The target, UPF0102 protein A3D03_05255 from the Microgenomates group, possibly one domain of it: MKSKNNLLLGRLGEKEAEKYLSSKNYKIIARNFRTRNGEIDIVAQESNILVFVEVKTRRNNKFGLPEEAITPWKIRALIRAAQYFLLTKNKLSSSYRIDVVSIKLDENDKPEQIKLYKNITL

The starting binder, a nanobody (VHH): EVQLVESGGGLVQPGGSLTLSCAASGSTANIFYLAWYRQAPGKKRELVAGIFRVGLETYADSVKGRFTISRDNAKNSVYLQMNSLRAEDTAVYYCAVEDLTPRPSPHWGQGTLVTVSS

A model of the two together, with the target as the first chain:
Amino acid sequence: MKSKNNLLLGRLGEKEAEKYLSSKNYKIIARNFRTRNGEIDIVAQESNILVFVEVKTRRNNKFGLPEEAITPWKIRALIRAAQYFLLTKNKLSSSYRIDVVSIKLDENDKPEQIKLYKNITL
Amino acid sequence: EVQLVESGGGLVQPGGSLTLSCAASGSTANIFYLAWYRQAPGKKRELVAGIFRVGLETYADSVKGRFTISRDNAKNSVYLQMNSLRAEDTAVYYCAVEDLTPRPSPHWGQGTLVTVSS
Repeated sequence: MKSKNNLLLGRLGEKEAEKYLSSKNYKIIARNFRTRNGEIDIVAQESNILVFVEVKTRRNNKFGLPEEAITPWKIRALIRAAQYFLLTKNKLSSSYRIDVVSIKLDENDKPEQIKLYKNITL
Repeated sequence: EVQLVESGGGLVQPGGSLTLSCAASGSTANIFYLAWYRQAPGKKRELVAGIFRVGLETYADSVKGRFTISRDNAKNSVYLQMNSLRAEDTAVYYCAVEDLTPRPSPHWGQGTLVTVSS
């Protein structure tokens, strides 16, 4: 039951992240790109740079889902998944970066706060 | 090489506060992530809090609302403000850094002991 609620919260957050990123002139290229070692939540492009986005979603109350920790291991896994994406698109020489979108939802599952962390491996 | 120096551990009563500090020196240009881990006797080392250079903070569920991580990029230092301490927070606290080099594990400090006891 908790895993179903976490999955729904994650999908709501991804939907809100797409809206937010589009409003910031990101072009959404792909969603939920899966590899054997991980999944990329959103693939986007800002200007001429491919952006691989991790979405972190939580509720602003005591019954919210556990905050998913962003760890170096997850970032390294995301880099590997990004490189695989680049390989499958014949774009291994392309510039890319990793962004994180953090979304806090209110009690009605509406975005209360959205933070964008650009280029977190910097 | 990166050198890590932790300080600020000690004995504190339940409900008390401590501030841990860690200074990183040496080859610090590629450090993107600074963190505090802890290890209680007989337990595995676990992440307590981490902070990316760009300001993203993460916390273990057990410390949310009680602990605050911060960093000073100019000094390559990370701080852990620990409030409302509980007996279960007793552990050796380790500062750790991550960079994007090929090495598989974080660089660790020597640790600083925090004891929460009456």

The site comprised a target loop carrying A69, I70 and T71, a helix presenting P72, I75, R76 and I79, and a stretch running from Y117 on a strand to the terminal L122. In the starting binder, F32 and Y33 of CDR1 lay against target P72, while F52, R53, V54 and L56 of CDR2 covered a largely hydrophobic patch. From CDR3, E98 and D99 engaged target R76, and L100 met target T121. Numbering is sequential along each chain and follows no antibody scheme.

All structures were computed, and each edit's effect was inferred from the predicted interface rather than measured. Every round began from the running best, initially the starting design, and its edits were carried forward only if it ranked higher.

Round 1 made R53K and G55A in CDR2. R53 had rested against target L122, and G55 had grazed target Y117. Predicted binding was essentially unchanged. K53 only brushed L122, A55 had no stable contact, and binder T58 gained one with target E68. Lysine keeps arginine's charge and alanine adds just a methyl group, which may explain the tolerance.

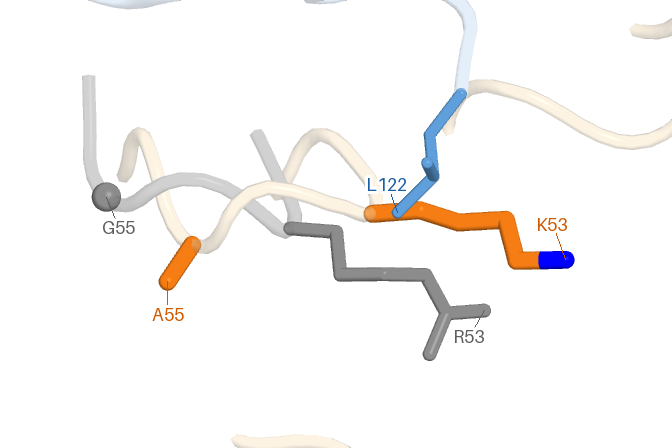
R53K and G55A near target L122, with old side chains in gray, new ones in orange and target residues in blue. Only one of the repeated predictions is pictured each time, with dashes for its possible hydrogen bonds; a bond that most other predictions lack is treated as absent in the text.

Round 2 paired Y33E with R53K, replacing residues that touched target P72 and L122, respectively. The pair was predicted to impair binding severely, and the binder could not be placed reliably. Since K53 had been tolerated in round 1, suspicion fell on glutamate, a poor substitute for an aromatic ring lying against proline.

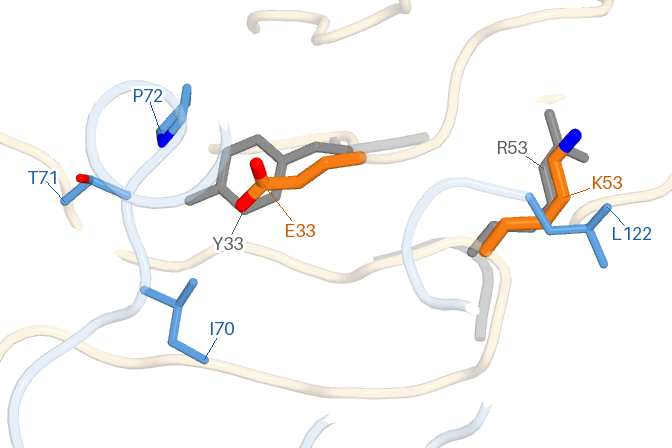
Y33E and R53K with target I70, T71, P72 and L122.

Round 3 tried E57Q, removing a charge from a CDR2 residue with no steady target contact. It made no appreciable difference to predicted binding. Q57 skimmed target E67 and E68, while binder L56 lost target I70 and binder K64 came near the like-charged target R58. Any relief from repulsion beside the acidic residues may have been offset by these changes.

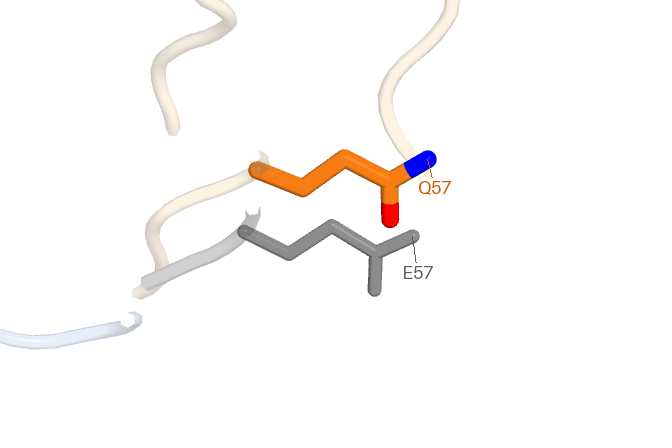
E57Q, with no target residue close enough to be drawn.

Round 4 combined Y33W with P104D in CDR3. Y33 had leaned on target P72, and P104 had lightly touched target R76. Modelled binding stayed about level, so neither edit was kept. W33 still met P72, as expected of another aromatic ring. D104 found no lasting partner, although binder D99 gained a salt bridge to R76.

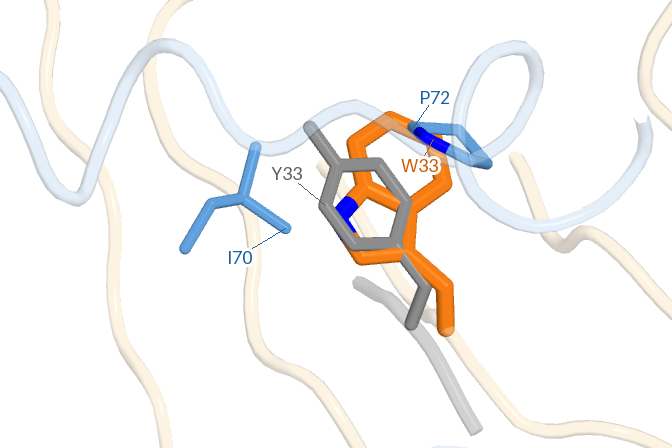
Y33W beside target I70 and P72.

Round 5 introduced V54Y in CDR2, where valine had nestled against target Y117 and I120. This single edit was predicted to impair binding greatly, and no dependable pose emerged. The likely reason was size: a space suited to compact valine may have had no room for a phenol ring.

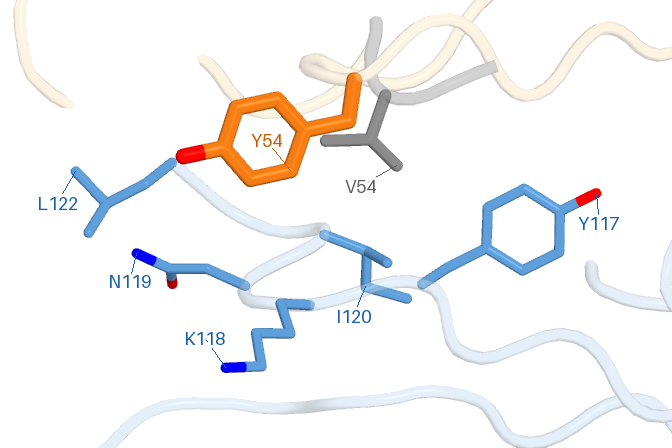
V54Y among target Y117, K118, N119, I120 and L122.

Round 6 made R53V and G55I, altering the contact with target L122 and the faint one with target Y117. Predicted binding was badly impaired, and the binder's placement became uncertain. Both new side chains branch next to the backbone and could have strained the CDR2 turn, especially in place of glycine, but their effects could not be separated.

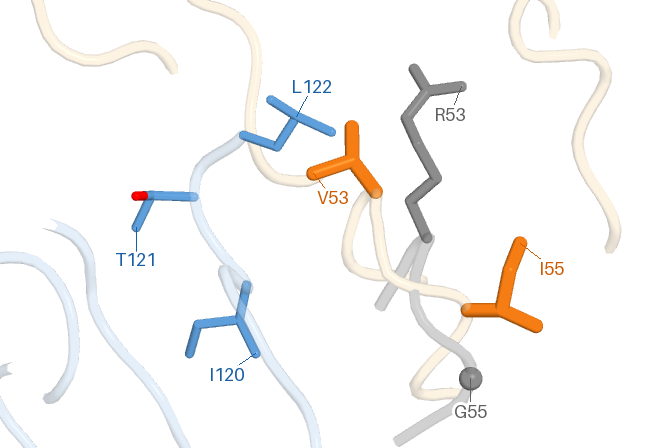
R53V and G55I with target I120, T121 and L122.

Round 7 joined R53S to L100F in CDR3. The old residues had touched target L122 and T121, respectively. The prediction for binding hardly moved. S53 hydrogen-bonded to the L122 backbone, and F100 spread across target P72, I75, R76, I79 and T121. However, binder F32 lost P72 and binder L56 lost target I70, so the larger ring's wider reach may have been a trade rather than a gain.

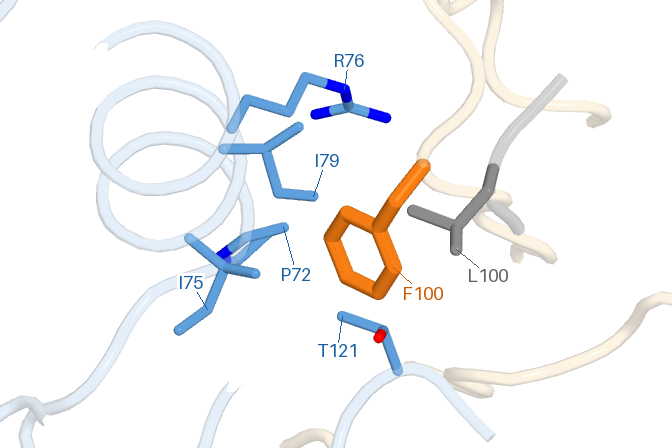
L100F with target P72, I75, R76, I79 and T121.

Round 8 tested Y33R and R103E. Y33 had sat on target P72, whereas R103 in CDR3 had no regular partner. Together they were predicted to impair binding. R33 still reached P72, but the salt bridge between binder E98 and target R76 disappeared. A new positive charge nearby may have competed for E98, though the charge reversal at 103 could also have contributed.

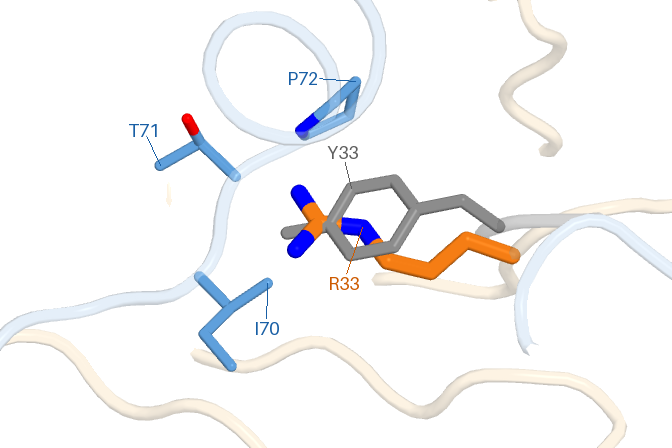
Y33R beside target I70, T71 and P72.

Round 9 combined Y33W, at the contact with target P72, and T101G, at a CDR3 position with no steady contact. This pair was predicted to improve binding, and both edits entered the running best. W33 stayed on P72 and G101 remained unengaged, while binder F52 gained target T71 and binder T58 hydrogen-bonded to the backbone of target I70. Because W33 had brought no gain in round 4, the benefit may have depended on glycine's flexibility or on the combination.

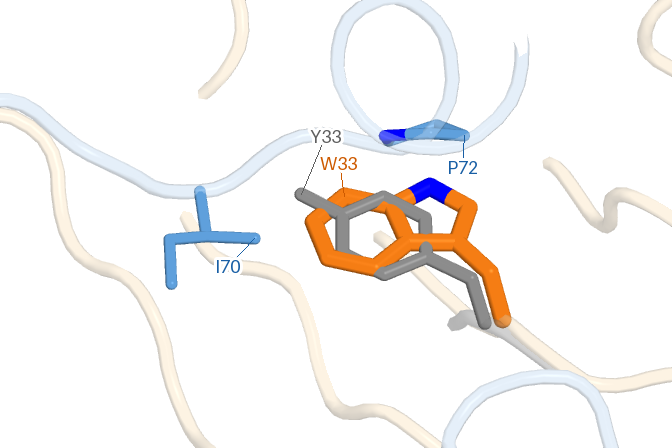
Y33W with target I70 and P72.

Round 10 made W33R and E98T. Both old residues had touched target P72, and E98 had formed the salt bridge to target R76. The computed effect was to impair binding. Both replacements still met P72, but the bridge was gone and the binder shifted, its Y59 making backbone hydrogen bonds with target L65 and E67. As in round 8, giving up both the aromatic ring and the charge pair seemed costly.

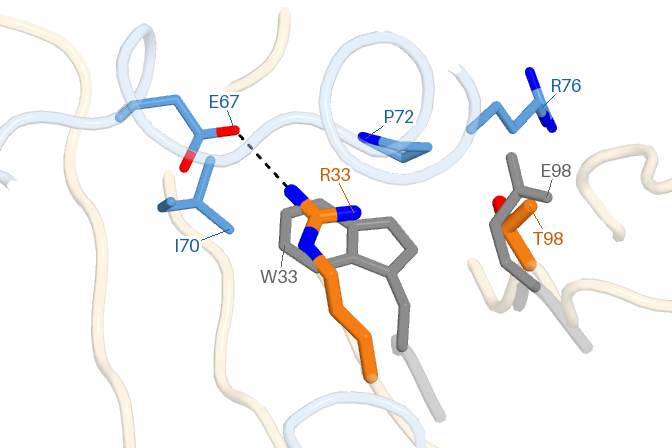
W33R and E98T with target E67, I70, P72 and R76.

Round 11 tried R53F alone, at the contact with target L122. It was predicted to impair binding sharply. F53 still met L122, yet binder F52, V54 and L56 lost target T71, Y117 and I70, respectively. Phenylalanine ordinarily suits a leucine partner, but here its rigid ring appeared to disturb the rest of CDR2.

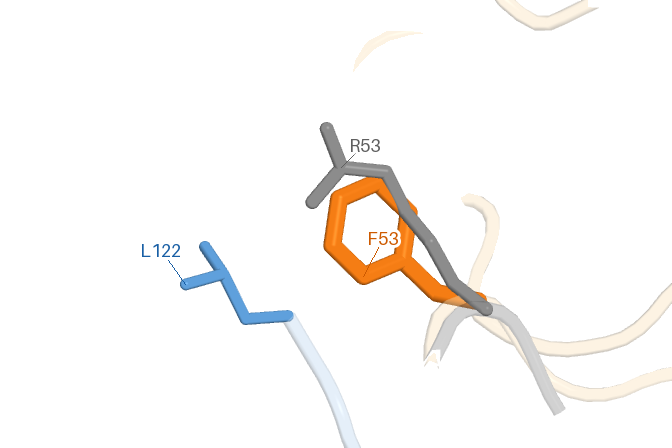
R53F next to target L122.

Round 12 introduced G55L and T58L. G55 had just reached target Y117, while T58 had touched target A69 and bonded to the backbone of target I70. Modelled binding was heavily impaired. L55 made no stable contact, L58 met target E68 instead, and the same neighbouring contacts were lost as in round 11. Leucine lacks threonine's hydrogen-bonding hydroxyl, and bulk at 55 may have distorted the turn; either could have been responsible.

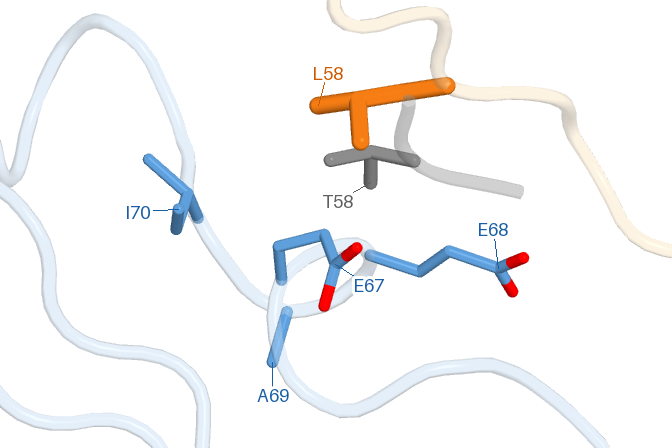
T58L with target E67, E68, A69 and I70.

Round 13 paired F52W with D99Y. F52 had lain among target I70, T71, I75 and I120, and the D99 backbone had bonded to target R76. The edits were predicted to impair binding markedly. W52 kept those partners and added target P72, and Y99 kept the bond, but binder V54 lost target Y117. The larger indole may have wedged CDR2 out of position, although it was not tested alone.

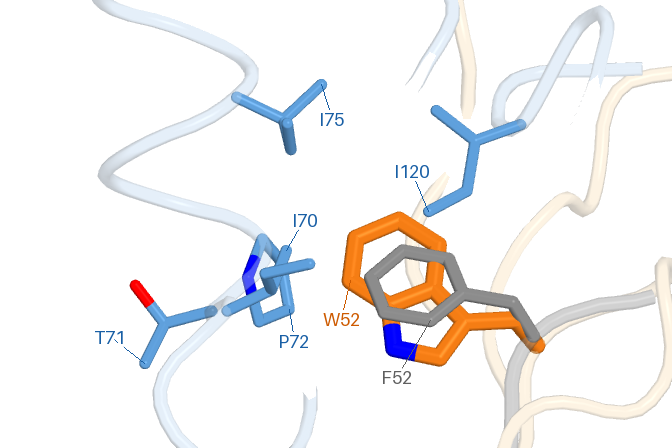
F52W among target I70, T71, P72, I75 and I120.

Round 14 made F52R, placing a charge in that same cluster of target I70, T71, I75 and I120. A large impairment of binding was predicted. The pose moved, R52 bonded to the I120 backbone, and binder R53 and V54 lost their packing against the target. Arginine probably could not replace a nonpolar ring among isoleucines.

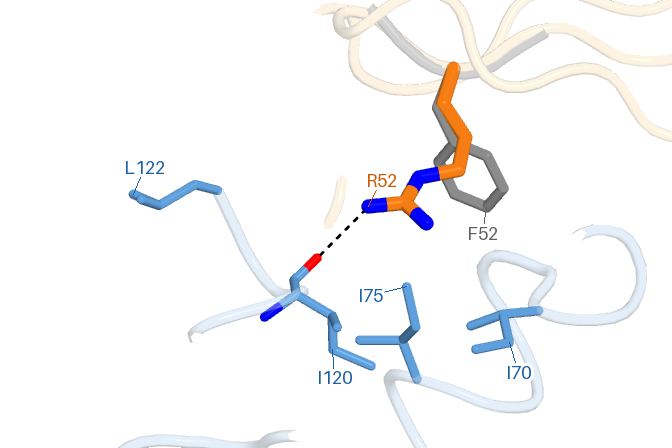
F52R with target I70, I75, I120 and L122, the old binder laid onto the new pose.

Round 15 tested L34M at a CDR1 position with no consistent target contact. It was predicted to improve binding and joined the running best. M34 made no steady contact either, but its neighbour W33 gained target T71. This position usually points into the nanobody core, so methionine may have acted indirectly by adjusting how CDR1 sat.

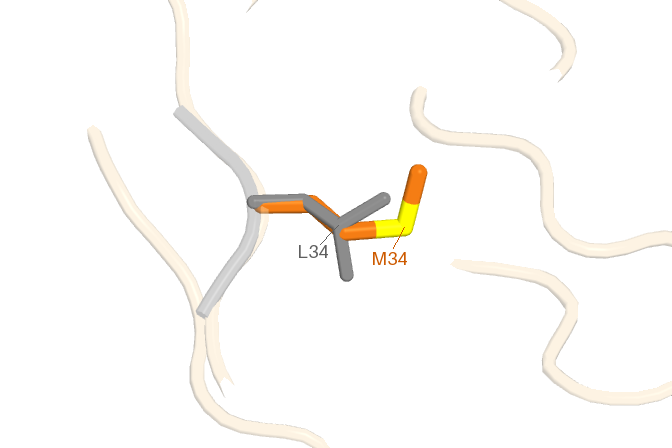
L34M, with no target residue near enough to be drawn.

Round 16 tried F32Y, adding a hydroxyl to a ring that touched target P72 and T121. Predicted binding was much the same, and F32 stayed. Tyrosine kept both contacts, and its hydroxyl apparently found nothing useful to do.

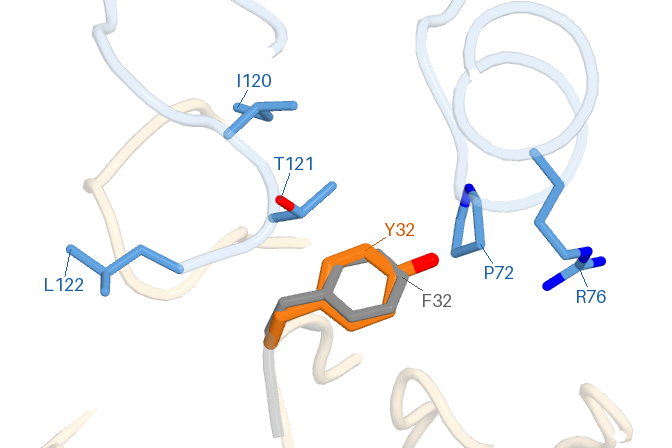
F32Y with target P72, R76, I120, T121 and L122.

Round 17 made T58S, trimming the residue that touched target A69 and bonded to the backbone of target I70. The edit was computed to be roughly neutral for binding and was not kept. Serine lost A69 but preserved the hydrogen bond, suggesting that the hydroxyl mattered more than the methyl group.

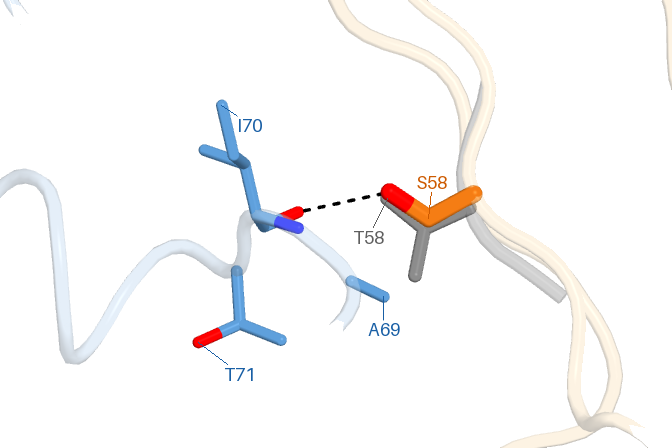
T58S beside target A69, I70 and T71.

Round 18 combined F52I with S105Y. F52 had contacted target I70, T71, I75 and I120, while S105 in CDR3 had no stable partner. No clear change in binding was predicted. I52 retained only I75 and I120, and Y105 remained unengaged, but binder F32 and L100 both reached I75. These neighbours may have compensated for the smaller hydrophobic side chain.

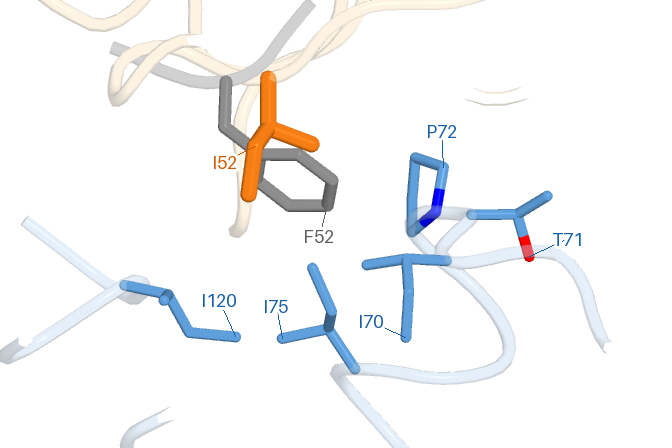
F52I among target I70, T71, P72, I75 and I120.

Round 19 made F32A and D99Y. F32 had rested on target P72 and T121, and D99 had bonded through its backbone to target R76. The pair was predicted to improve binding and was carried forward. A32 kept only T121, Y99 had no steady contact, and binder L100 gained P72. Binder W33 lost target T71, and binder R53 lost a hydrogen bond to the target L122 backbone. Removing the ring may have made room for L100, but the contacts did not readily explain the gain, and neither edit was isolated.

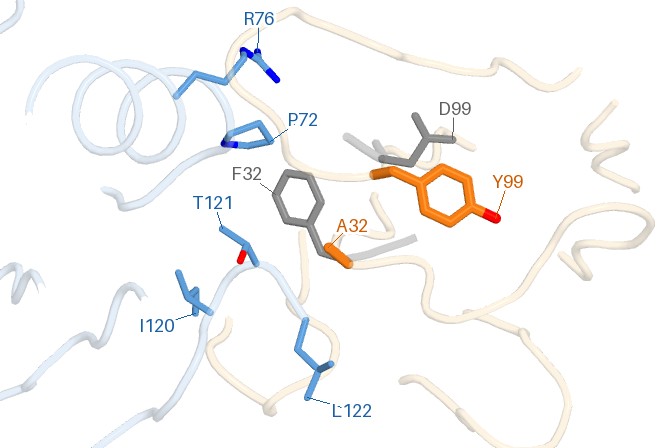
F32A and D99Y with target P72, R76, I120, T121 and L122.

The best design overall carried F32A, Y33W, L34M, D99Y and T101G, and was predicted to bind far better than the start, with a confidently modelled interface: EVQLVESGGGLVQPGGSLTLSCAASGSTANIAWMAWYRQAPGKKRELVAGIFRVGLETYADSVKGRFTISRDNAKNSVYLQMNSLRAEDTAVYYCAVEYLGPRPSPHWGQGTLVTVSS

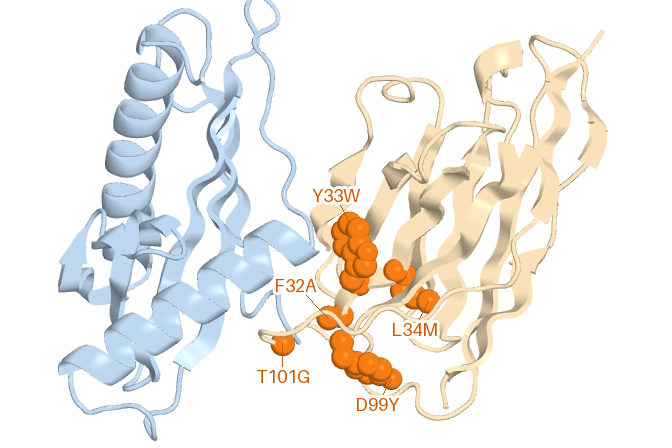
The whole final complex, with the target in pale blue, the binder in pale orange and side chains that differ from the start as orange spheres.

For this target, the predictions favored a closely fitted, hydrophobic CDR2 over target I70, I75, Y117 and I120. That meant phenylalanine at binder position 52, with isoleucine tolerated in one pairing, compact valine at 54 and leucine at 56. They also favored a small residue at 55 and a hydroxyl at 58 for the target I70 backbone. Position 53, beside target L122, accepted arginine or, in paired edits, lysine or serine.

Along the target helix, the favored arrangement was an aromatic ring at binder position 33 on target P72, glutamate at 98 paired with target R76, and a hydrophobic residue at 100 spanning target P72, I75 and T121. Binder P102 and P104 extended the interface to target I79, R80 and R76. Position 32 did not need a ring, at least alongside Y99, and methionine at 34 helped without a steady contact of its own.

The predictions argued most directly against arginine at binder position 52, phenylalanine at 53 and tyrosine at 54. With less certainty, because the edits came in pairs, they also disfavored charge at 33, tryptophan at 52, bulk at 55, and loss of the hydroxyl at 58 or the salt bridge at 98.